The starting design is a 92-residue minibinder that rests a helix, three strands and an acidic N-terminal tail against the outer-membrane lipoprotein LolB from Flammeovirga. All structures and outcomes here are predictions, with no binding measurements behind them.

Target sequence: MTTLWRNSLLFLLIGILSSCTYYHKSSFSKLENCDEELLSETLEQPVTRLFKSKIYFYDKYYTGLLVVKSLNETEKQVVLVTEIGVKLLDMTITEKGYTTNFVIPPLDKKIVLNHLWKDFSEVFYDVDFDSQNMVVKKCWEREDDILLKVKKGRKKYYFLFDGKKRRKEVYLLEMFGNIGKTILFDYKDKHLESVEIDASHLKLKVKLEKKEIL

Starting design: DDDDDDDDLDEKLERVETEIKEYVKDNHGDDFDIVYFEFEDNPDGTGPDATMYLLDYDGDERFEEEFYDVEEKDEDELIELLKDLIEKVANQ

Folding the sequences together gives this model.
Amino acid sequence: MTTLWRNSLLFLLIGILSSCTYYHKSSFSKLENCDEELLSETLEQPVTRLFKSKIYFYDKYYTGLLVVKSLNETEKQVVLVTEIGVKLLDMTITEKGYTTNFVIPPLDKKIVLNHLWKDFSEVFYDVDFDSQNMVVKKCWEREDDILLKVKKGRKKYYFLFDGKKRRKEVYLLEMFGNIGKTILFDYKDKHLESVEIDASHLKLKVKLEKKEIL
Amino acid sequence: DDDDDDDDLDEKLERVETEIKEYVKDNHGDDFDIVYFEFEDNPDGTGPDATMYLLDYDGDERFEEEFYDVEEKDEDELIELLKDLIEKVANQ
């Protein structure tokens, strides 16, 4: 009786610890050739996009409207305002960096701003950062899903694409294969409906929900 | 294996990061909550620039220091450099 319960509890703990990316990878079949064009897939996007935004950092919570405006082919402006119009953050982002036009003191930390830039770049650009700096190492398939292992500079990522070749899940790996950051995309029809970014290694979360412009 | 495509520099930096995180947890875990490293490759092909951050339990940056020549320093040199920096901040 006790032996059966110990084995069941052990299986439960193992399942919990490995439930995200590693479980998905173990159920995939490895592919010989990887479709690297998935990383450069371009989706038509409006010049201005609006999101209801929630940002969590430690015990701090910020909510409001995130306005993303494409200024040209290489620059986007990202502005976070409260519901009453008080500006919290104003960044101009590019593939190679960002300029902070305005930020409130609690968010004015290099580590936070660097990560918000990387997160916004991943979410709002079709090709992340610099395509010359991205190398597809391995790939797998499961049904219609494609999983890519990608090295970008010194960072290792898993990108999961759905059957419509849309970015569904992104995982940033830390040392020993642990997950440091997760980005989950949700689509309605052909459009991005919501994004959830969880950078647990920094206690930083960002939740975006599409808001229609009338 | 997922790790078989790492290069020697990546493996060195992972070991340094691991050692420093354990050092902070073991010796200063009451003061610092997060140790975080960023590594950025230089366009001219010299080794990466690196930044170490120490955050306290309120999310305030207690430490942000860039360090250079990461490729040229051996693992033990990097570890000792970073430990010395951590001790300076912890004793402030």

The binder's tail pairs with target lysines and arginine, while its strands cover the target's Tyr58, Ile111 and Leu202. Each mutant is made from the best binder so far, called the parent.

## Position 56

Changing aspartate 56 to tyrosine is disfavored by the calculation. This strand position loses its backbone hydrogen bond to the target's Tyr58, and the new ring finds no lasting partner. The binder also shifts, giving up tail salt bridges to target Lys156 and Arg154.

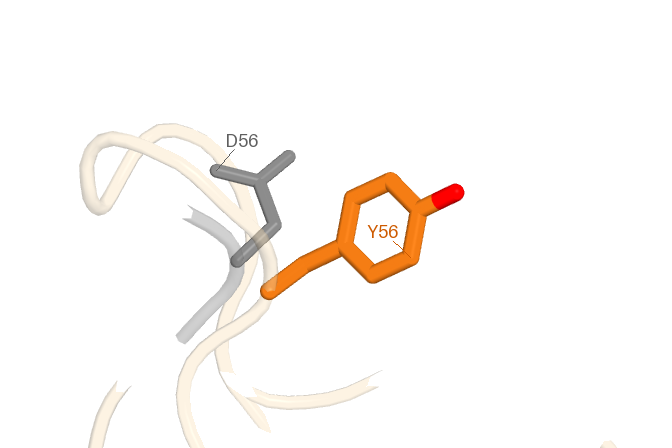
Aspartate 56 to tyrosine, with the old side chain gray and the new one orange; target residues, blue in close-ups, are too distant to appear here. In every panel, a dashed line is a polar contact in that particular model; a bond that most other predictions lack is treated as absent in the text.

## Position 18

The mutant taking threonine 18 to phenylalanine scores above the parent and replaces it. From the helix, threonine only grazes the target's Met175 and Phe176, whereas phenylalanine packs against both. Covering this nonpolar patch probably outweighs the salt bridges lost elsewhere.

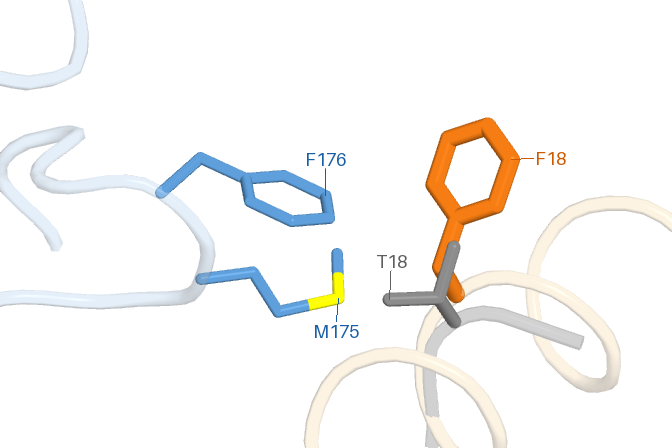
Threonine 18 to phenylalanine, with target Met175 and Phe176.

## Position 3

Substituting aspartate 3 to glutamate leaves the ranking about level, so the parent stays. Aspartate merely brushes the target's Lys149 and glutamate holds no contact, suggesting that this tail side chain contributes little.

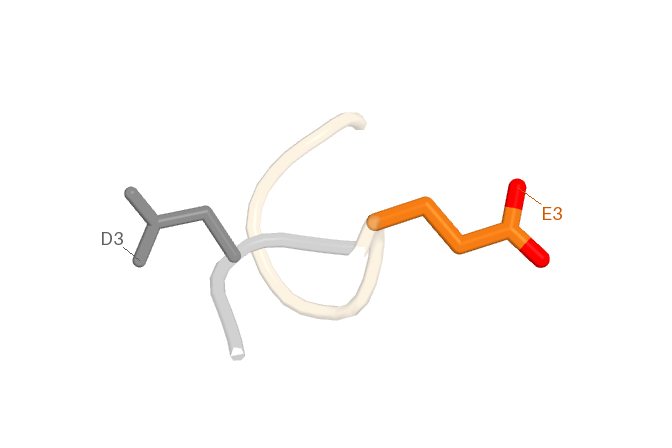
Aspartate 3 to glutamate, with the old binder overlaid on the new pose.

## Positions 2, 57 and 64

Together, aspartate 2 to serine, tyrosine 57 to isoleucine and glutamate 64 to glutamine score below the parent. Ser2 loses a salt bridge to target Lys138 and a backbone hydrogen bond to target Lys149. Gln64 still touches target Lys110 but cannot pair with its charge, and position 57 stays peripheral. Lost charge pairing is a plausible cause, though no substitution is tested alone.

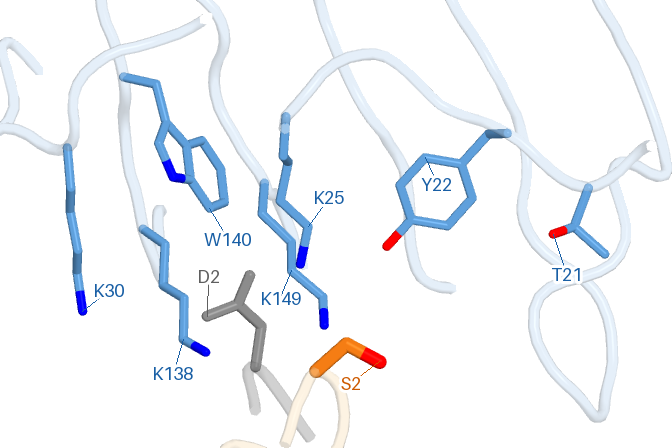
Aspartate 2 to serine, with target residues including Lys25, Lys138, Trp140 and Lys149.

## Position 58

Changing aspartate 58 to glutamate makes little difference and is not kept. Either loop residue makes a backbone hydrogen bond to the target's Lys60, which may be why side-chain length hardly matters.

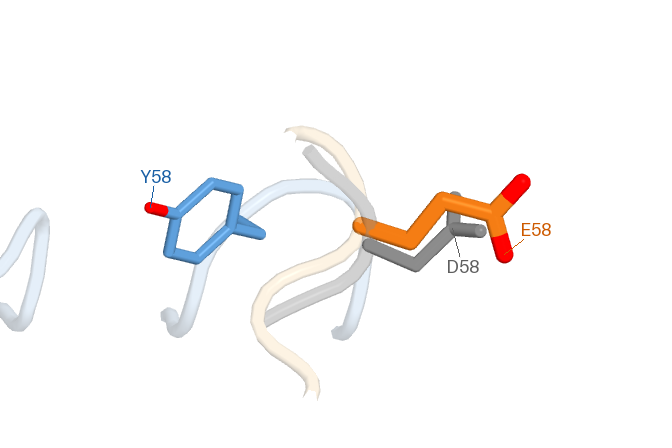
Aspartate 58 to glutamate in the binder, beside the target's Tyr58.

## Positions 9, 34, 56 and 60

Combining leucine 9 to methionine, isoleucine 34 to valine, aspartate 56 to leucine and aspartate 60 to asparagine is disfavored. Met9 preserves packing on target Arg154, but the shorter Val34 gives up close contact with target Tyr58, Leu202 and Lys203. Leu56 loses the backbone hydrogen bond to that tyrosine, and Asn60 trades a salt bridge with target Lys109 for a hydrogen bond. Any of these losses could contribute.

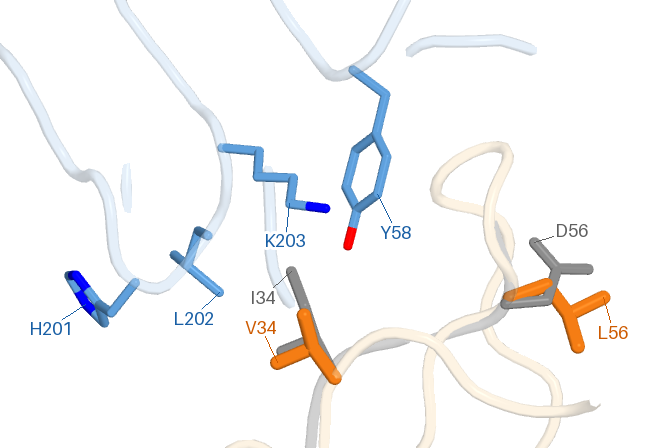
Isoleucine 34 to valine and aspartate 56 to leucine, with target Tyr58, His201, Leu202 and Lys203.

## Position 36

Taking tyrosine 36 to valine is favored by the calculation, giving a new parent. Tyrosine spans the target's Ile111, His115, His201 and Leu202, while valine packs only against the leucine. However, the binder's Glu38 now hydrogen bonds to target His115, and its Glu40 pairs with target Lys118. Removing a bulky ring may let neighbors on the strand reach their partners.

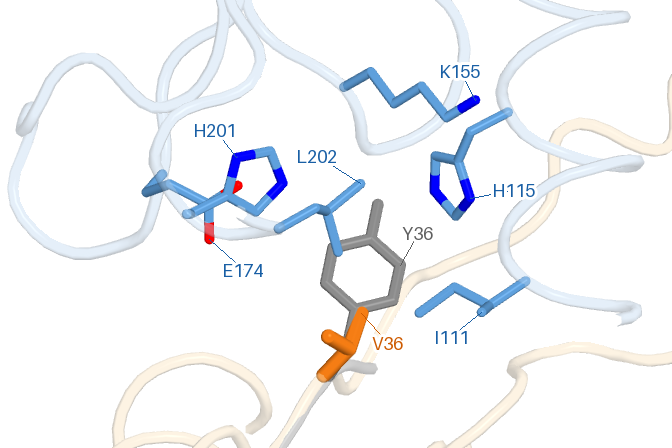
Tyrosine 36 to valine, with target residues including Ile111, His115, His201 and Leu202.

## Position 71

The substitution of glutamate 71 to arginine scores below the parent. This loop glutamate lies at the fringe of the target's Arg154, so the change brings positive charges together, probably causing repulsion.

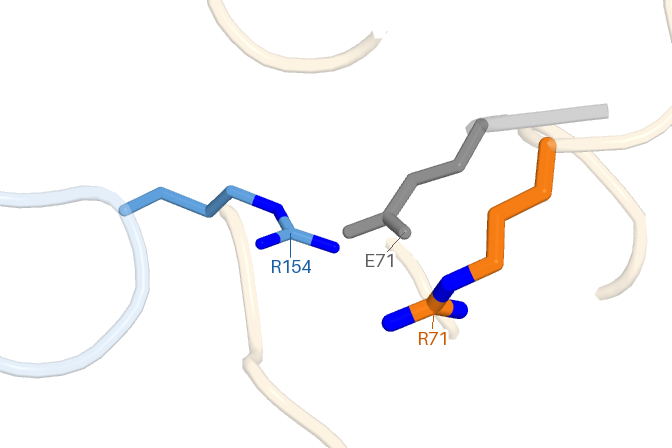
Glutamate 71 to arginine, with target Arg154.

## Positions 14, 17 and 34

Glutamate 14 to aspartate, glutamate 17 to methionine and isoleucine 34 to arginine are jointly favored and carried forward. Asp14 keeps the salt bridge to target Lys156 and adds a hydrogen bond to the backbone of target Phe176. Met17 offers target Met175 a nonpolar neighbor in place of an acid. Arg34 exchanges some packing for hydrogen bonds to the target's Tyr58 and His201 backbone, despite the like charge of target Lys203 nearby. The credit belongs to the set.

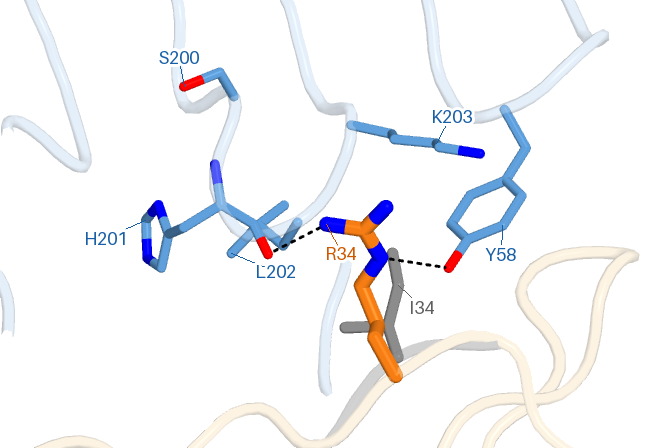
Isoleucine 34 to arginine, with target Tyr58, Ser200, His201, Leu202 and Lys203.

## Positions 2, 38 and 42

With aspartate 2 to alanine, glutamate 38 to aspartate and asparagine 42 to alanine, the mutant roughly ties the parent, which stays. Ala2 releases the target's Lys25 and Lys149. Asp38 loses hydrogen bonds to target histidines but retains the salt bridge to target Lys118, and position 42 has no steady partner either way. Contacts gained elsewhere may offset the losses.

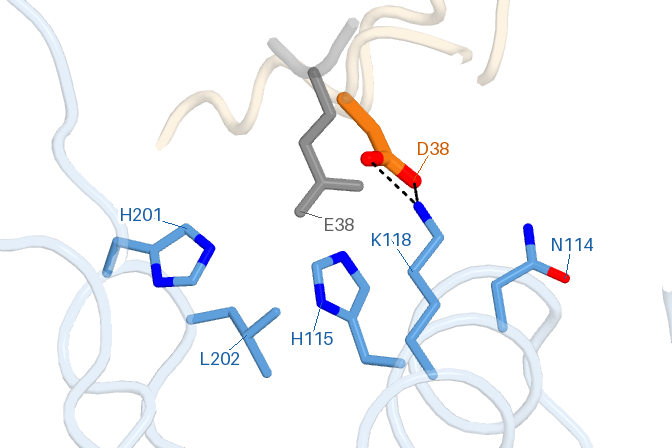
Glutamate 38 to aspartate, with target residues including His115, Lys118 and His201.

## Positions 15, 37, 41 and 48

Arginine 15 to valine, phenylalanine 37 to leucine, aspartate 41 to asparagine and proline 48 to leucine together score above the parent and are adopted. Val15 settles against target Phe176, which arginine only skimmed, and Leu48 makes a new contact with target Arg154. Asn41 forfeits a salt bridge to target Lys152, while position 37 remains out of contact. The added packing may explain the gain, but the individual effects are unresolved.

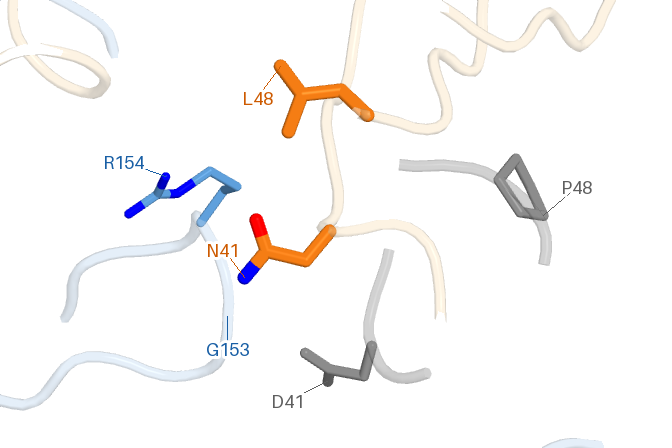
Aspartate 41 to asparagine and proline 48 to leucine, with target Gly153 and Arg154 and the old binder overlaid on the new pose.

## Positions 4, 14 and 58

The combination of aspartate 4 to leucine, aspartate 14 to methionine and aspartate 58 to methionine scores far below the parent. The calculation cannot place this binder reliably, so its contacts are unknown. Removing acids that face a basic surface, including the one at 14 that pairs with target Lys156, is a possible cause.

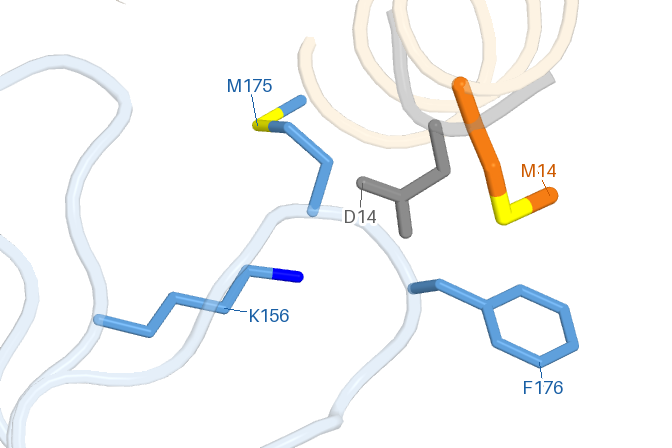
Aspartate 14 to methionine, with target Lys156, Met175 and Phe176.

## Position 55

Changing leucine 55 to phenylalanine is strongly disfavored. Leucine touches the target's Tyr58 and Ile111, but phenylalanine keeps only the latter. Nearby, the binder's Tyr53 loses hold of target Lys110 and Asn114, and its Glu38 parts from target Lys118. The ring seems to fit poorly enough to disturb its neighbors.

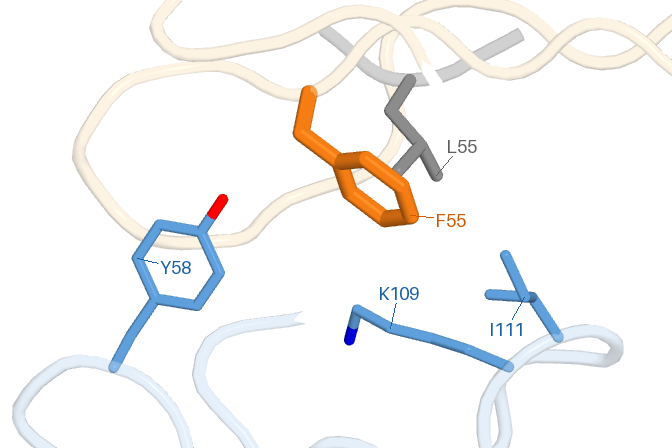
Leucine 55 to phenylalanine, with target Tyr58, Lys109 and Ile111.

## Position 63

The mutant taking phenylalanine 63 to arginine scores below the parent. The ring on this strand lies against the target's Lys110, while arginine makes no stable contact. Lysine's hydrocarbon stem can support an aromatic ring, but its charged tip probably discourages arginine.

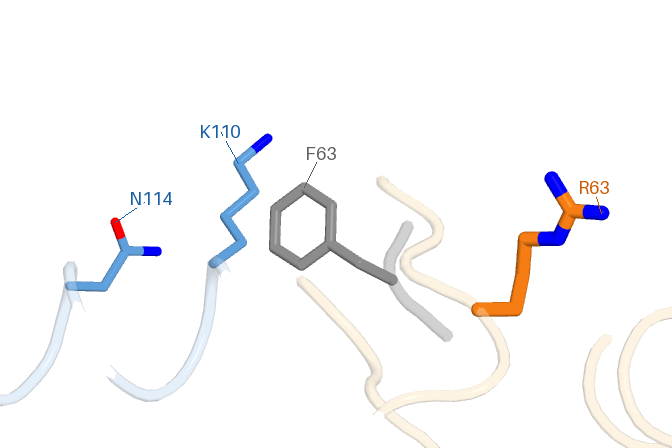
Phenylalanine 63 to arginine, with target Lys110 and Asn114.

## Position 21

Substituting lysine 21 to tyrosine is about neutral and is not retained. Both side chains reach from the helix to the target's Met175, so the ring appears to add little.

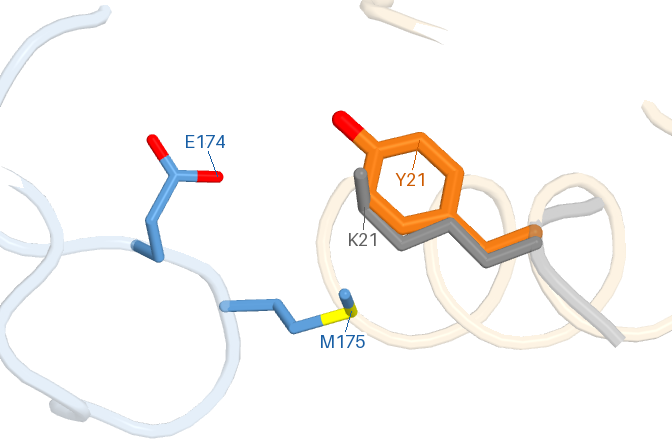
Lysine 21 to tyrosine, with target Glu174 and Met175.

## Position 9

Changing leucine 9 to proline is disfavored by the calculation. Packing against the target's Arg154 disappears, as does that arginine's salt bridge with the binder's Asp7. Proline's constrained backbone may alter how the tail joins the helix.

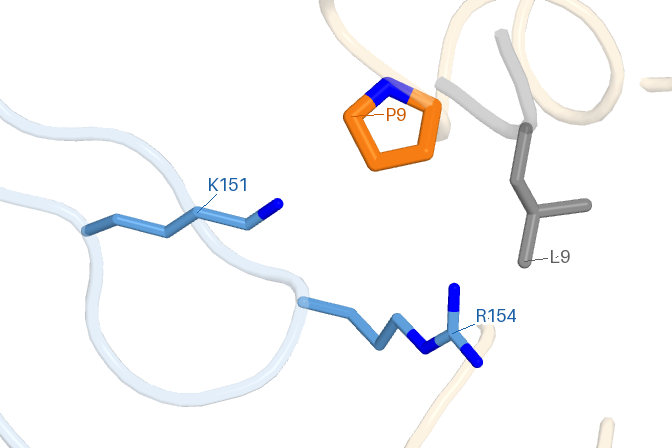
Leucine 9 to proline, with target Lys151 and Arg154.

## The resulting design

The best design is the parent established by the substitutions at 15, 37, 41 and 48, which also carries Asp14, Met17, Phe18, Arg34 and Val36. It scores far above the start, with a confidently predicted interface.

Final sequence: DDDDDDDDLDEKLDVVMFEIKEYVKDNHGDDFDRVVLEFENNPDGTGLDATMYLLDYDGDERFEEEFYDVEEKDEDELIELLKDLIEKVANQ

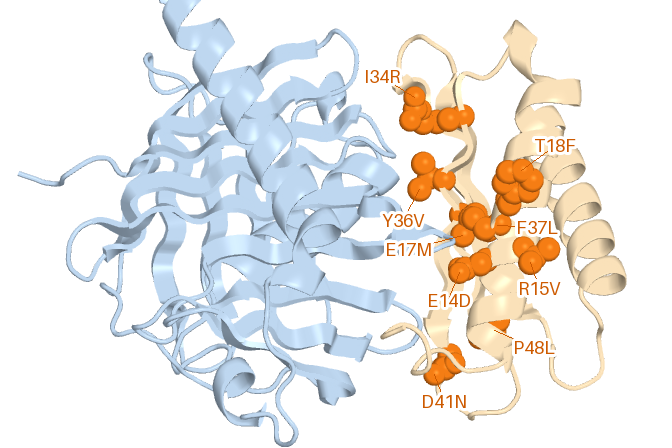
The final complex, with the target pale blue, the binder pale orange and side chains that differ from the start as orange spheres.

Against LolB, the predictions favor nonpolar packing bordered by acids. On the binder's helix, Val15, Met17 and Phe18 cover the target's Met175 and Phe176, with the clearest evidence for the aromatic ring at 18. Binder aspartates 5, 6, 7, 10 and 14 meet the target's basic stretch from Lys149 to Lys156, and binder leucines 9 and 48 rest against its Arg154.

On the binder's strands, the predictions favor a small valine at 36, leucine at 55 and phenylalanine at 63, alongside hydrogen bonds from Arg34 and Tyr53 and salt bridges from Asp33, Glu38 and Asp60. They argue against arginine at 63 or 71, phenylalanine at 55, tyrosine at 56, proline at 9, and neutralizing several interface acids at once.